# Antibody Fv variants against a KTSC domain-containing protein

The target is a KTSC domain-containing protein from Hyphomicrobiales.

Target sequence: MSAVAKRIELPVEEARVQKADDVLIHVRFSPNAEVFTIDRLPEGVAPKAWFERLFLNAAPYYRTLSNGRGFFRIPAETFAAI

Starting Fv (VH and VL, each numbered sequentially): VH: EVQLVQSGAEVKKPGSSVKVSCKASGGSISRYAISWVRQAPGQGLEWMGVILPKFGYTNYAQKFQGRVTITADESTSTAYMELSSLRSEDTAVYYCARSRLPIYLSNALGYWGQGTLVTVSS VL: NFMLTQPHSVSESPGKTVTISCTRSSGSIEDLAVQWYQQRPGSAPTTVIYDNSKRLSGVPDRFSGSIDSSSNSASLTISGLKTEDEADYYCQSLDEKTNLAVFGGGTKLTVL

Backbone model:
């Protein structure tokens, strides 16, 4: 039986130190797969569209949690360009 | 119900490459995570990597970085895993699996292909 | 970087209850979803439990999953054991730093 010993290859993400000015974007999904809430929603933008825009531009910073929750922790300069 | 059908068994020589396909029926793969997991004879499950086709996102386990390429063709609902520079220890059954829900809702593997045996021998 | 540790094997008699543990070596288990997969001999894995405690459609309710934060572990509990439950069971979680999936080493369940 092979135990998967986790090895982290660092193309980019692994070594990054979290910074105080990182932007936190929390998201919660309803059981039917729709975005229920999402932080920093721009005026006039649908929640699903906002989540997909964030994911397209910041996928390496997204983390899935249990119970339909997730968050992005995005460097400030990266978020500003979104 | 989504079903994943993989390409057939292959026998390969060391140093060569293999490309395994995984066709989904019953739904699009575009917004879902397609993972590849292998199992050497008598061994446990080993995660290799994932693709999320709509976002052009891939993530590979360090062990396979540089040797594995995971791709998808959304028009045929087919994912592919190519492993290069094959060695005898790459002999395994290779599985594809689709997430139960879109990646941003779940990291659970919901549906599994039947597996593809790849044998690497000289 | 963490490991998920499972017992190599467990056994129990038909009709009884077994619990298979899955202990996370570092980082908290309670924030990230734990999945459980069943693999019968000669077959592809199938999903039994997702998101810690939720059963996939078609999975009997005698299968249950739970999390124990104090021991940093997850458990798969199978009550009313049947001979068809004889299989390998794998837990799986996510490395929150890299989004990589990590499997436990697997547990062979024997029903005798």
């Amino acid at each position: 039986m092979s135990a998967v010993a986790k090895r982290i290859e660092l193309p980019v993400e692994e070594a990054r130190v979290q910074k105080a000015d990182d932007v936190l974007i929390h998201v919660r999904f309803s059981p039917n797969a729709e975005v229920f809430t999402i932080d920093r929603l721009p005026e006039g933008v649908a929640p699903k569209a906002w989540f997909e825009r964030l994911f397209l531009n910041a996928a390496p910073y997204y983390r899935t949690l249990s119970n339909g929750r997730g968050f992005f922790r995005i460097p400030a300069e990266t978020f500003a360009a979104i | 119900e989504v079903q994943l059908v993989q390409s057939g068994a292959e026998v390969k020589k060391p140093g060569s490459s293999v490309k395994v396909s995984c066709k989904a029926s019953g739904g699009s793969i575009s917004r879902y995570a397609i993972s590849w997991v292998r199992q050497a004879p008598g061994q446990g499950l080993e995660w290799m990597g994932v693709i999320l086709p709509k976002f052009g996102y891939t993530n590979y386990a360090q062990k396979f970085q540089g040797r594995v390429t995971i791709t998808a063709d959304e028009s045929t609902s087919t994912a592919y895993m190519e492993l290069s520079s094959l060695r005898s220890e790459d002999t395994a059954v290779y599985y594809c699996a689709r997430s139960r829900l879109p990646i941003y809702l779940s990291n659970a593997l919901g549906y599994w292909g039947q597996g593809t045996l790849v044998t690497v021998s000289s | 970087n963490f490991m998920l540790t499972q017992p190599h094997s467990v056994s129990e008699s038909p009709g009884k209850t077994v619990t298979i543990s899955c202990t996370r070596s570092s980082g908290s288990i309670e924030d990230l979803a734990v999945q459980w997969y069943q693999q019968r001999p000669g077959s592809a894995p199938t999903t039994v439990i997702y998101d810690n405690s939720k059963r996939l459609s078609g999975v009997p309710d005698r299968f249950s999953g739970s999390i124990d934060s104090s021991s940093n572990s997850a458990s798969l509990t199978i009550s009313g054991l049947k001979t068809e439950d004889e299989a390998d069971y794998y837990c799986q979680s996510l490395d929150e730093k890299t989004n990589l999936a990590v499997f436990g080493g697997g547990t062979k369940l024997t029903v005798l």

All structures and binding changes here are computed predictions, not measurements.

## Design 1

Does VH F55Y/Y104L with VL N99I make a better or a worse binder?

Result: A far worse one, by prediction. In the parent sequence, VH Phe55 lies against a target helix, VH Tyr104 nestles among target Phe29, Phe51 and Tyr62, and VL Asn99 hydrogen-bonds to the target backbone. The variant cannot be placed reliably, so the loss of the ring at 104 or the amide at 99 is only a possible cause.

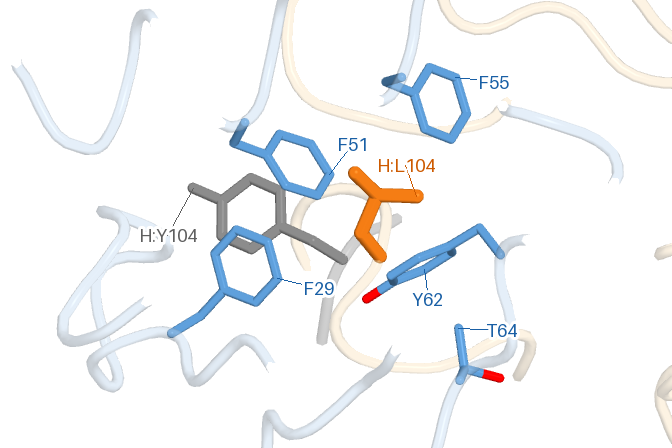
VH Y104L near target Phe29, Phe51 and Tyr62, with the parent overlaid on the new pose (old side chain gray, new orange, target blue). In every panel, a dashed line is a polar contact in that particular model; some don't hold up in repeat predictions, and the text doesn't count them.

## Design 2

Would ordering VH L52W/Y104F give a better binder?

Result: No, a roughly equivalent one is predicted, and the parent sequence stays. VH Trp52 rests on target Phe55, as leucine does. In a shifted pose, VH Phe104 keeps target Phe29 but loses Phe51 and Tyr62. A similar-sized ring seems tolerable, though the tryptophan could be compensating.

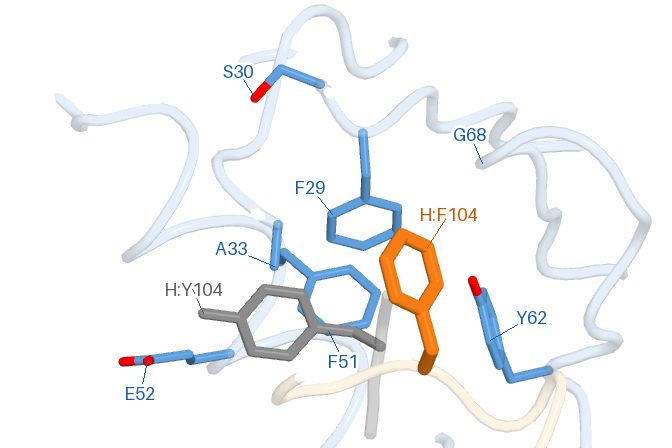
VH Y104F beside target Phe29, Phe51 and Tyr62.

## Design 3

Would VH Y104W with VL D51S/T98Y lose grip on the target?

Result: Yes, its predicted grip loosens. Tryptophan may be too bulky for the aromatic site of VH Tyr104, and serine may miss the hydrogen bond from VL Asp51 to the target Asn67 backbone. With the pose uncertain, both remain conjecture.

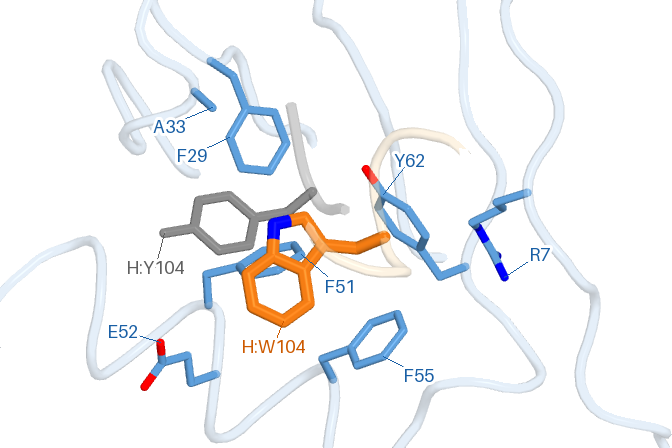
VH Y104W with target Phe29, Phe51, Phe55 and Tyr62.

## Design 4

Does VL D51K/L94F/E96D compromise binding relative to the parent sequence?

Result: Yes, predicted binding suffers severely. The mutations reverse a charge beside target Ser66, enlarge a residue grazing target Thr64 and shorten one bonded to target Arg63. No dependable structure emerges to separate their effects.

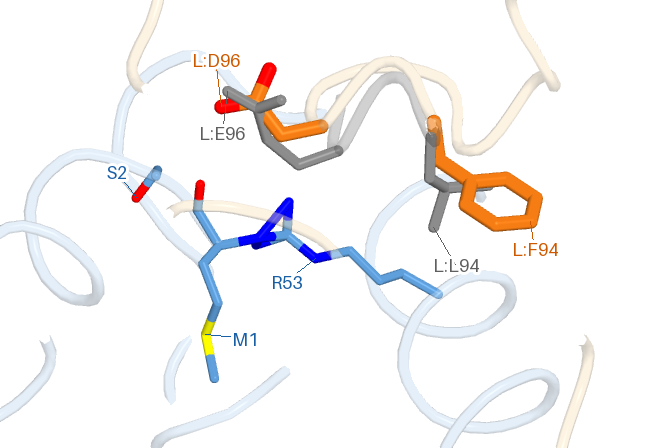
VL E96D/L94F with target Met1, Ser2 and Arg53, the parent overlaid on the new pose.

## Design 5

Would VL E30T/K97D/N99F hurt how this binder sticks?

Result: Yes, it is predicted to hurt badly. Phenylalanine lacks the hydrogen-bonding amide of VL Asn99, which sits by target Tyr62 and Arg63. That is a plausible cost, but the binding mode is unresolved and the other mutations may contribute.

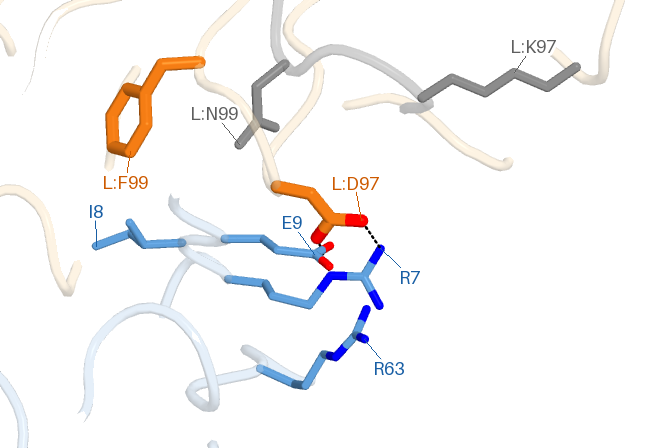
VL K97D/N99F with target Arg7, Glu9 and Arg63, the parent overlaid on the new pose.

## Design 6

Is the binder better or worse with VL A33R/L100G?

Result: Much worse, as modelled. VL Ala33 sits against target Ser66, where arginine may not fit. VL Leu100 has no lasting target contact, but glycine could loosen its loop. The pose is too uncertain to confirm either idea.

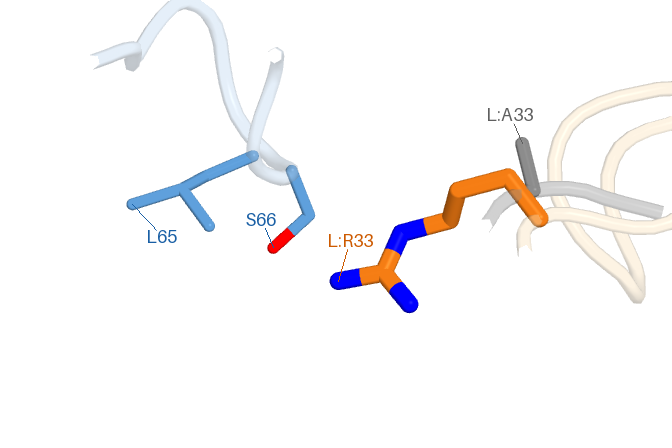
VL A33R with target Leu65 and Ser66, the parent overlaid on the new pose.

## Design 7

Would choosing VL D51S/N99F give a better binder?

Result: No, a far worse one is expected. VL Asp51 and Asn99 hydrogen-bond to the target backbone at Asn67 and Tyr62, respectively. Replacing both may remove polar anchors, although the variant has no reliable placement.

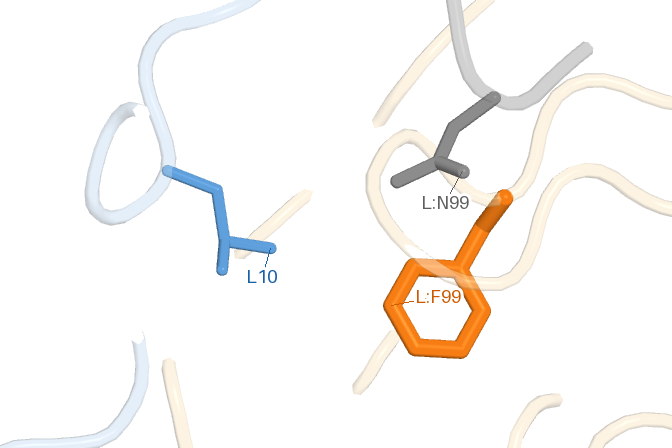
VL N99F with target Leu10, the parent overlaid on the new pose.

## Design 8

Would VH L101N with VL L32Y/K97D loosen the binder's grip?

Result: No, its predicted grip tightens, and this becomes the parent sequence. VL Tyr32 settles against target Leu65, which leucine only brushes. VL Asp97 keeps the backbone hydrogen bond to target Arg63, and its charge probably suits that arginine better than lysine's. VH Asn101 makes no steady contact. As the pose shifts, VL Glu30 gains a bond to target Ser66, while VL Asp51 loses its bond to target Asn67. No single mutation can take the credit.

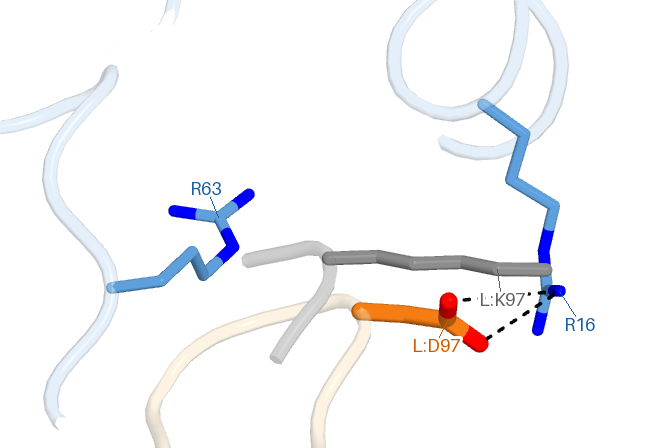
VL K97D with target Arg16 and Arg63.

## Design 9

Does VH Y104D/L105I with VL D31S compromise binding?

Result: Yes, predicted binding weakens. VH Asp104 gives up the target's aromatic cluster, presumably a poor home for a charge, and VH Ile105 loses target Phe29 and Ala33. VL Ser31 preserves the backbone pairing with target Ser66 but forfeits the salt bridge to target Arg69.

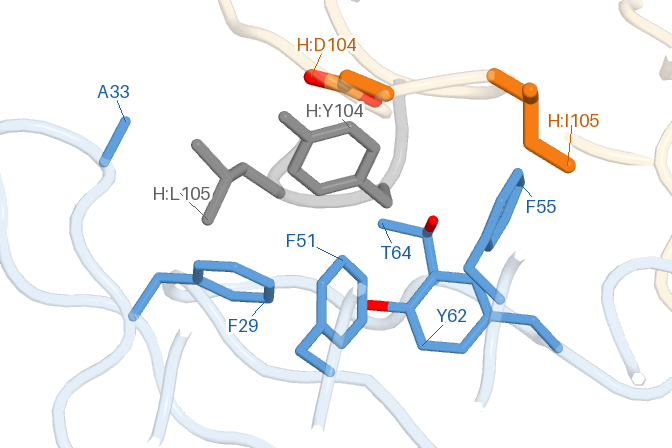
VH Y104D/L105I with target Phe29, Ala33, Phe51 and Tyr62.

## Design 10

Would VH N59W/I103P hurt how the binder sticks?

Result: No, it is predicted to help, and both mutations enter the parent sequence. VH Trp59 reaches Ala59 and Pro60 on a target helix, where asparagine has no steady contact. VH Pro103 retains the backbone bond to target Thr64 and may stiffen its loop. In the shifted pose, VH Tyr57 also engages target Leu56 and Pro60.

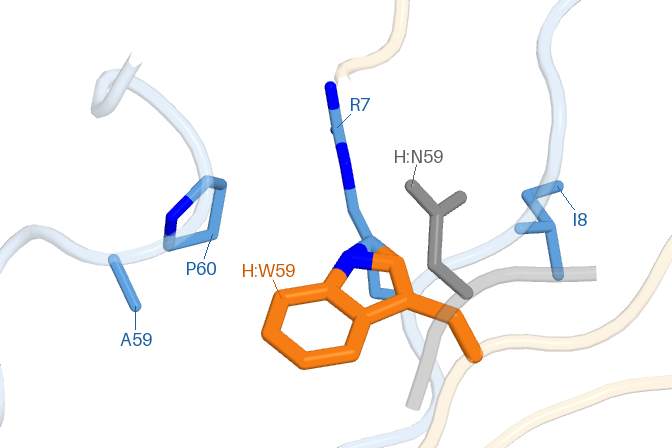
VH N59W with target Ala59 and Pro60.

## Design 11

Does VH T58Y/L105N with VL N99M make a better or a worse binder?

Result: A far worse one, by prediction. VL Met99 loses the hydrogen bonds to target Tyr62 and Thr64. VH Asn105 gains one to the target Ala33 backbone but puts a polar group against target Phe29, a possible mismatch. VH Tyr58 picks up target Ile8, while VH Trp59 slips off the helix.

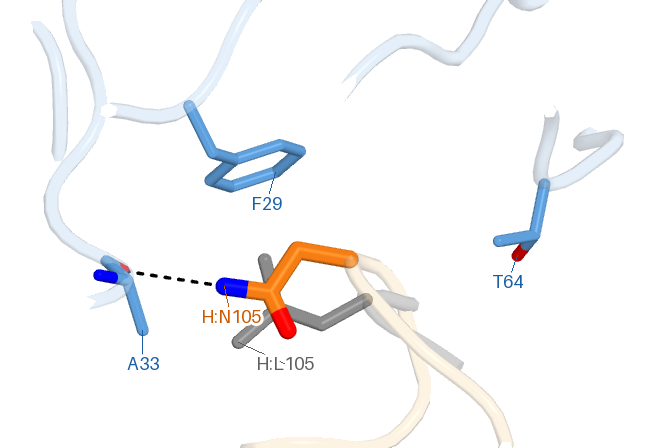
VH L105N with target Phe29, Ala33 and Thr64.

## Design 12

Would ordering VH L105F with VL T98D/N99T give a better binder?

Result: No, a much worse one is predicted. VH Phe105 keeps target Phe29 and Ala33 and adds Gly68, and VL Asp98 only skims target Arg63. VL Thr99 loses all the steady contacts of asparagine, suggesting that polarity alone is insufficient there, though this mutation is not tested alone.

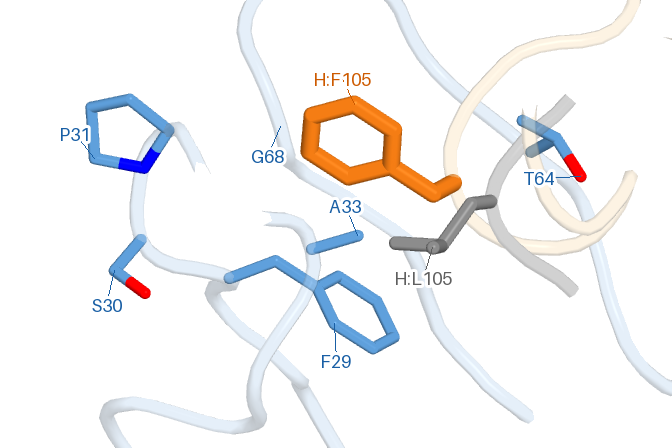
VH L105F with target Phe29, Ala33 and Gly68.

## Design 13

Would VH W59N/P102F with VL A101L lose grip on the target?

Result: No, its modelled grip tightens, making this the parent sequence. The pose shifts, and the restored VH Asn59 now hydrogen-bonds to the side chain and backbone of target Glu13. VH Asn107 and VL Tyr32 gain contact with target Thr64, while VH Lys54 loses its salt bridge to target Glu52. Neither VH Phe102 nor VL Leu101 steadily touches the target, so any contribution from them is probably through loop shape.

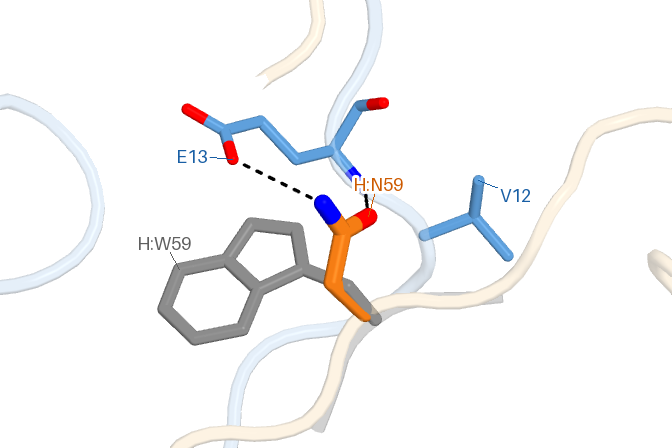
VH W59N with target Val12 and Glu13, the parent overlaid on the new pose.

## Design 14

Does VH L105Q with VL E96R compromise binding?

Result: Yes, predicted binding falls sharply. VH Gln105 still meets target Phe29 and Ala33, but brings an amide to a nonpolar patch. VL Arg96 keeps the backbone bond to target Arg63 yet stops packing against it and target Phe71, perhaps through charge repulsion. VH Pro103 and Asn107 also lose their bonds to target Thr64.

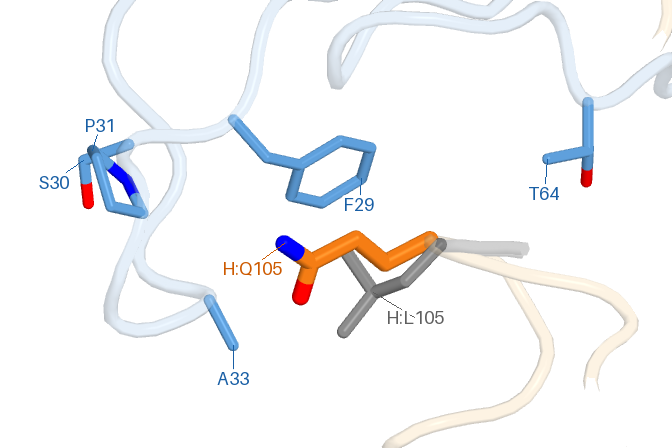
VH L105Q with target Phe29, Ala33 and Thr64.

## Design 15

Would VH K54Y/G56N with VL D31W hurt how the binder sticks?

Result: No, little effect is predicted, and the parent sequence stays. VH Tyr54 reaches target Leu56, while VH Asn56 holds no steady contact. VL Trp31 keeps the backbone pairing with target Ser66 and trades the salt bridge to target Arg69 for packing against target Glu9, Leu10 and Pro11. Gains and losses may cancel.

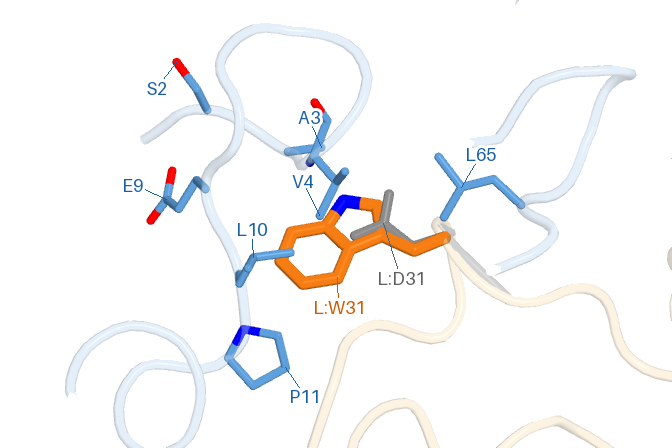
VL D31W with target Glu9, Leu10 and Pro11, the parent overlaid on the new pose.

## What the predictions favor

Design 13 ranks highest, with predicted binding far better than the start. It carries VH L101N/P102F/I103P and VL L32Y/K97D/A101L.

Its sequence: VH: EVQLVQSGAEVKKPGSSVKVSCKASGGSISRYAISWVRQAPGQGLEWMGVILPKFGYTNYAQKFQGRVTITADESTSTAYMELSSLRSEDTAVYYCARSRNFPYLSNALGYWGQGTLVTVSS VL: NFMLTQPHSVSESPGKTVTISCTRSSGSIEDYAVQWYQQRPGSAPTTVIYDNSKRLSGVPDRFSGSIDSSSNSASLTISGLKTEDEADYYCQSLDEDTNLLVFGGGTKLTVL

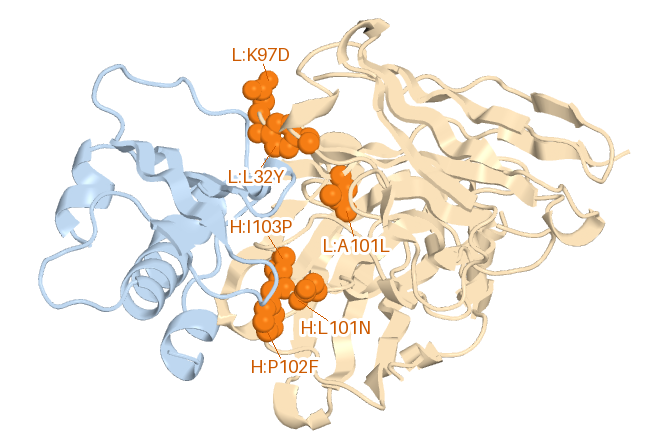
The whole complex, target pale blue and binder pale orange, with side chains that differ from the start as orange spheres.

The predictions favor a tyrosine-sized ring at VH 104 against target Phe29, Phe51, Phe55 and Tyr62, and leucine at VH 105 against target Phe29 and Ala33. Nonpolar VH Leu52 and Phe55 cover the target helix. VH 59 depends on context: tryptophan meets that helix in one pose, and asparagine bonds to target Glu13 in the best.

Along the target strand from Tyr62 to Ser66, they favor backbone hydrogen bonds, supported by VH Asn107, aromatic VL Tyr32 and small VL Ala33, with acidic VL 96 and 97 near target Arg63. VL Asn99 is worth keeping: every design replacing it fares far worse, although in the best design it only rests against target Arg63.

Because the mutations come in groups, these preferences are inferences. The predictions argue against replacing VH Leu105 or VL Asn99, and against a nonaromatic or oversized VH 104, a bulky VL 33 or a positive charge at VL 96.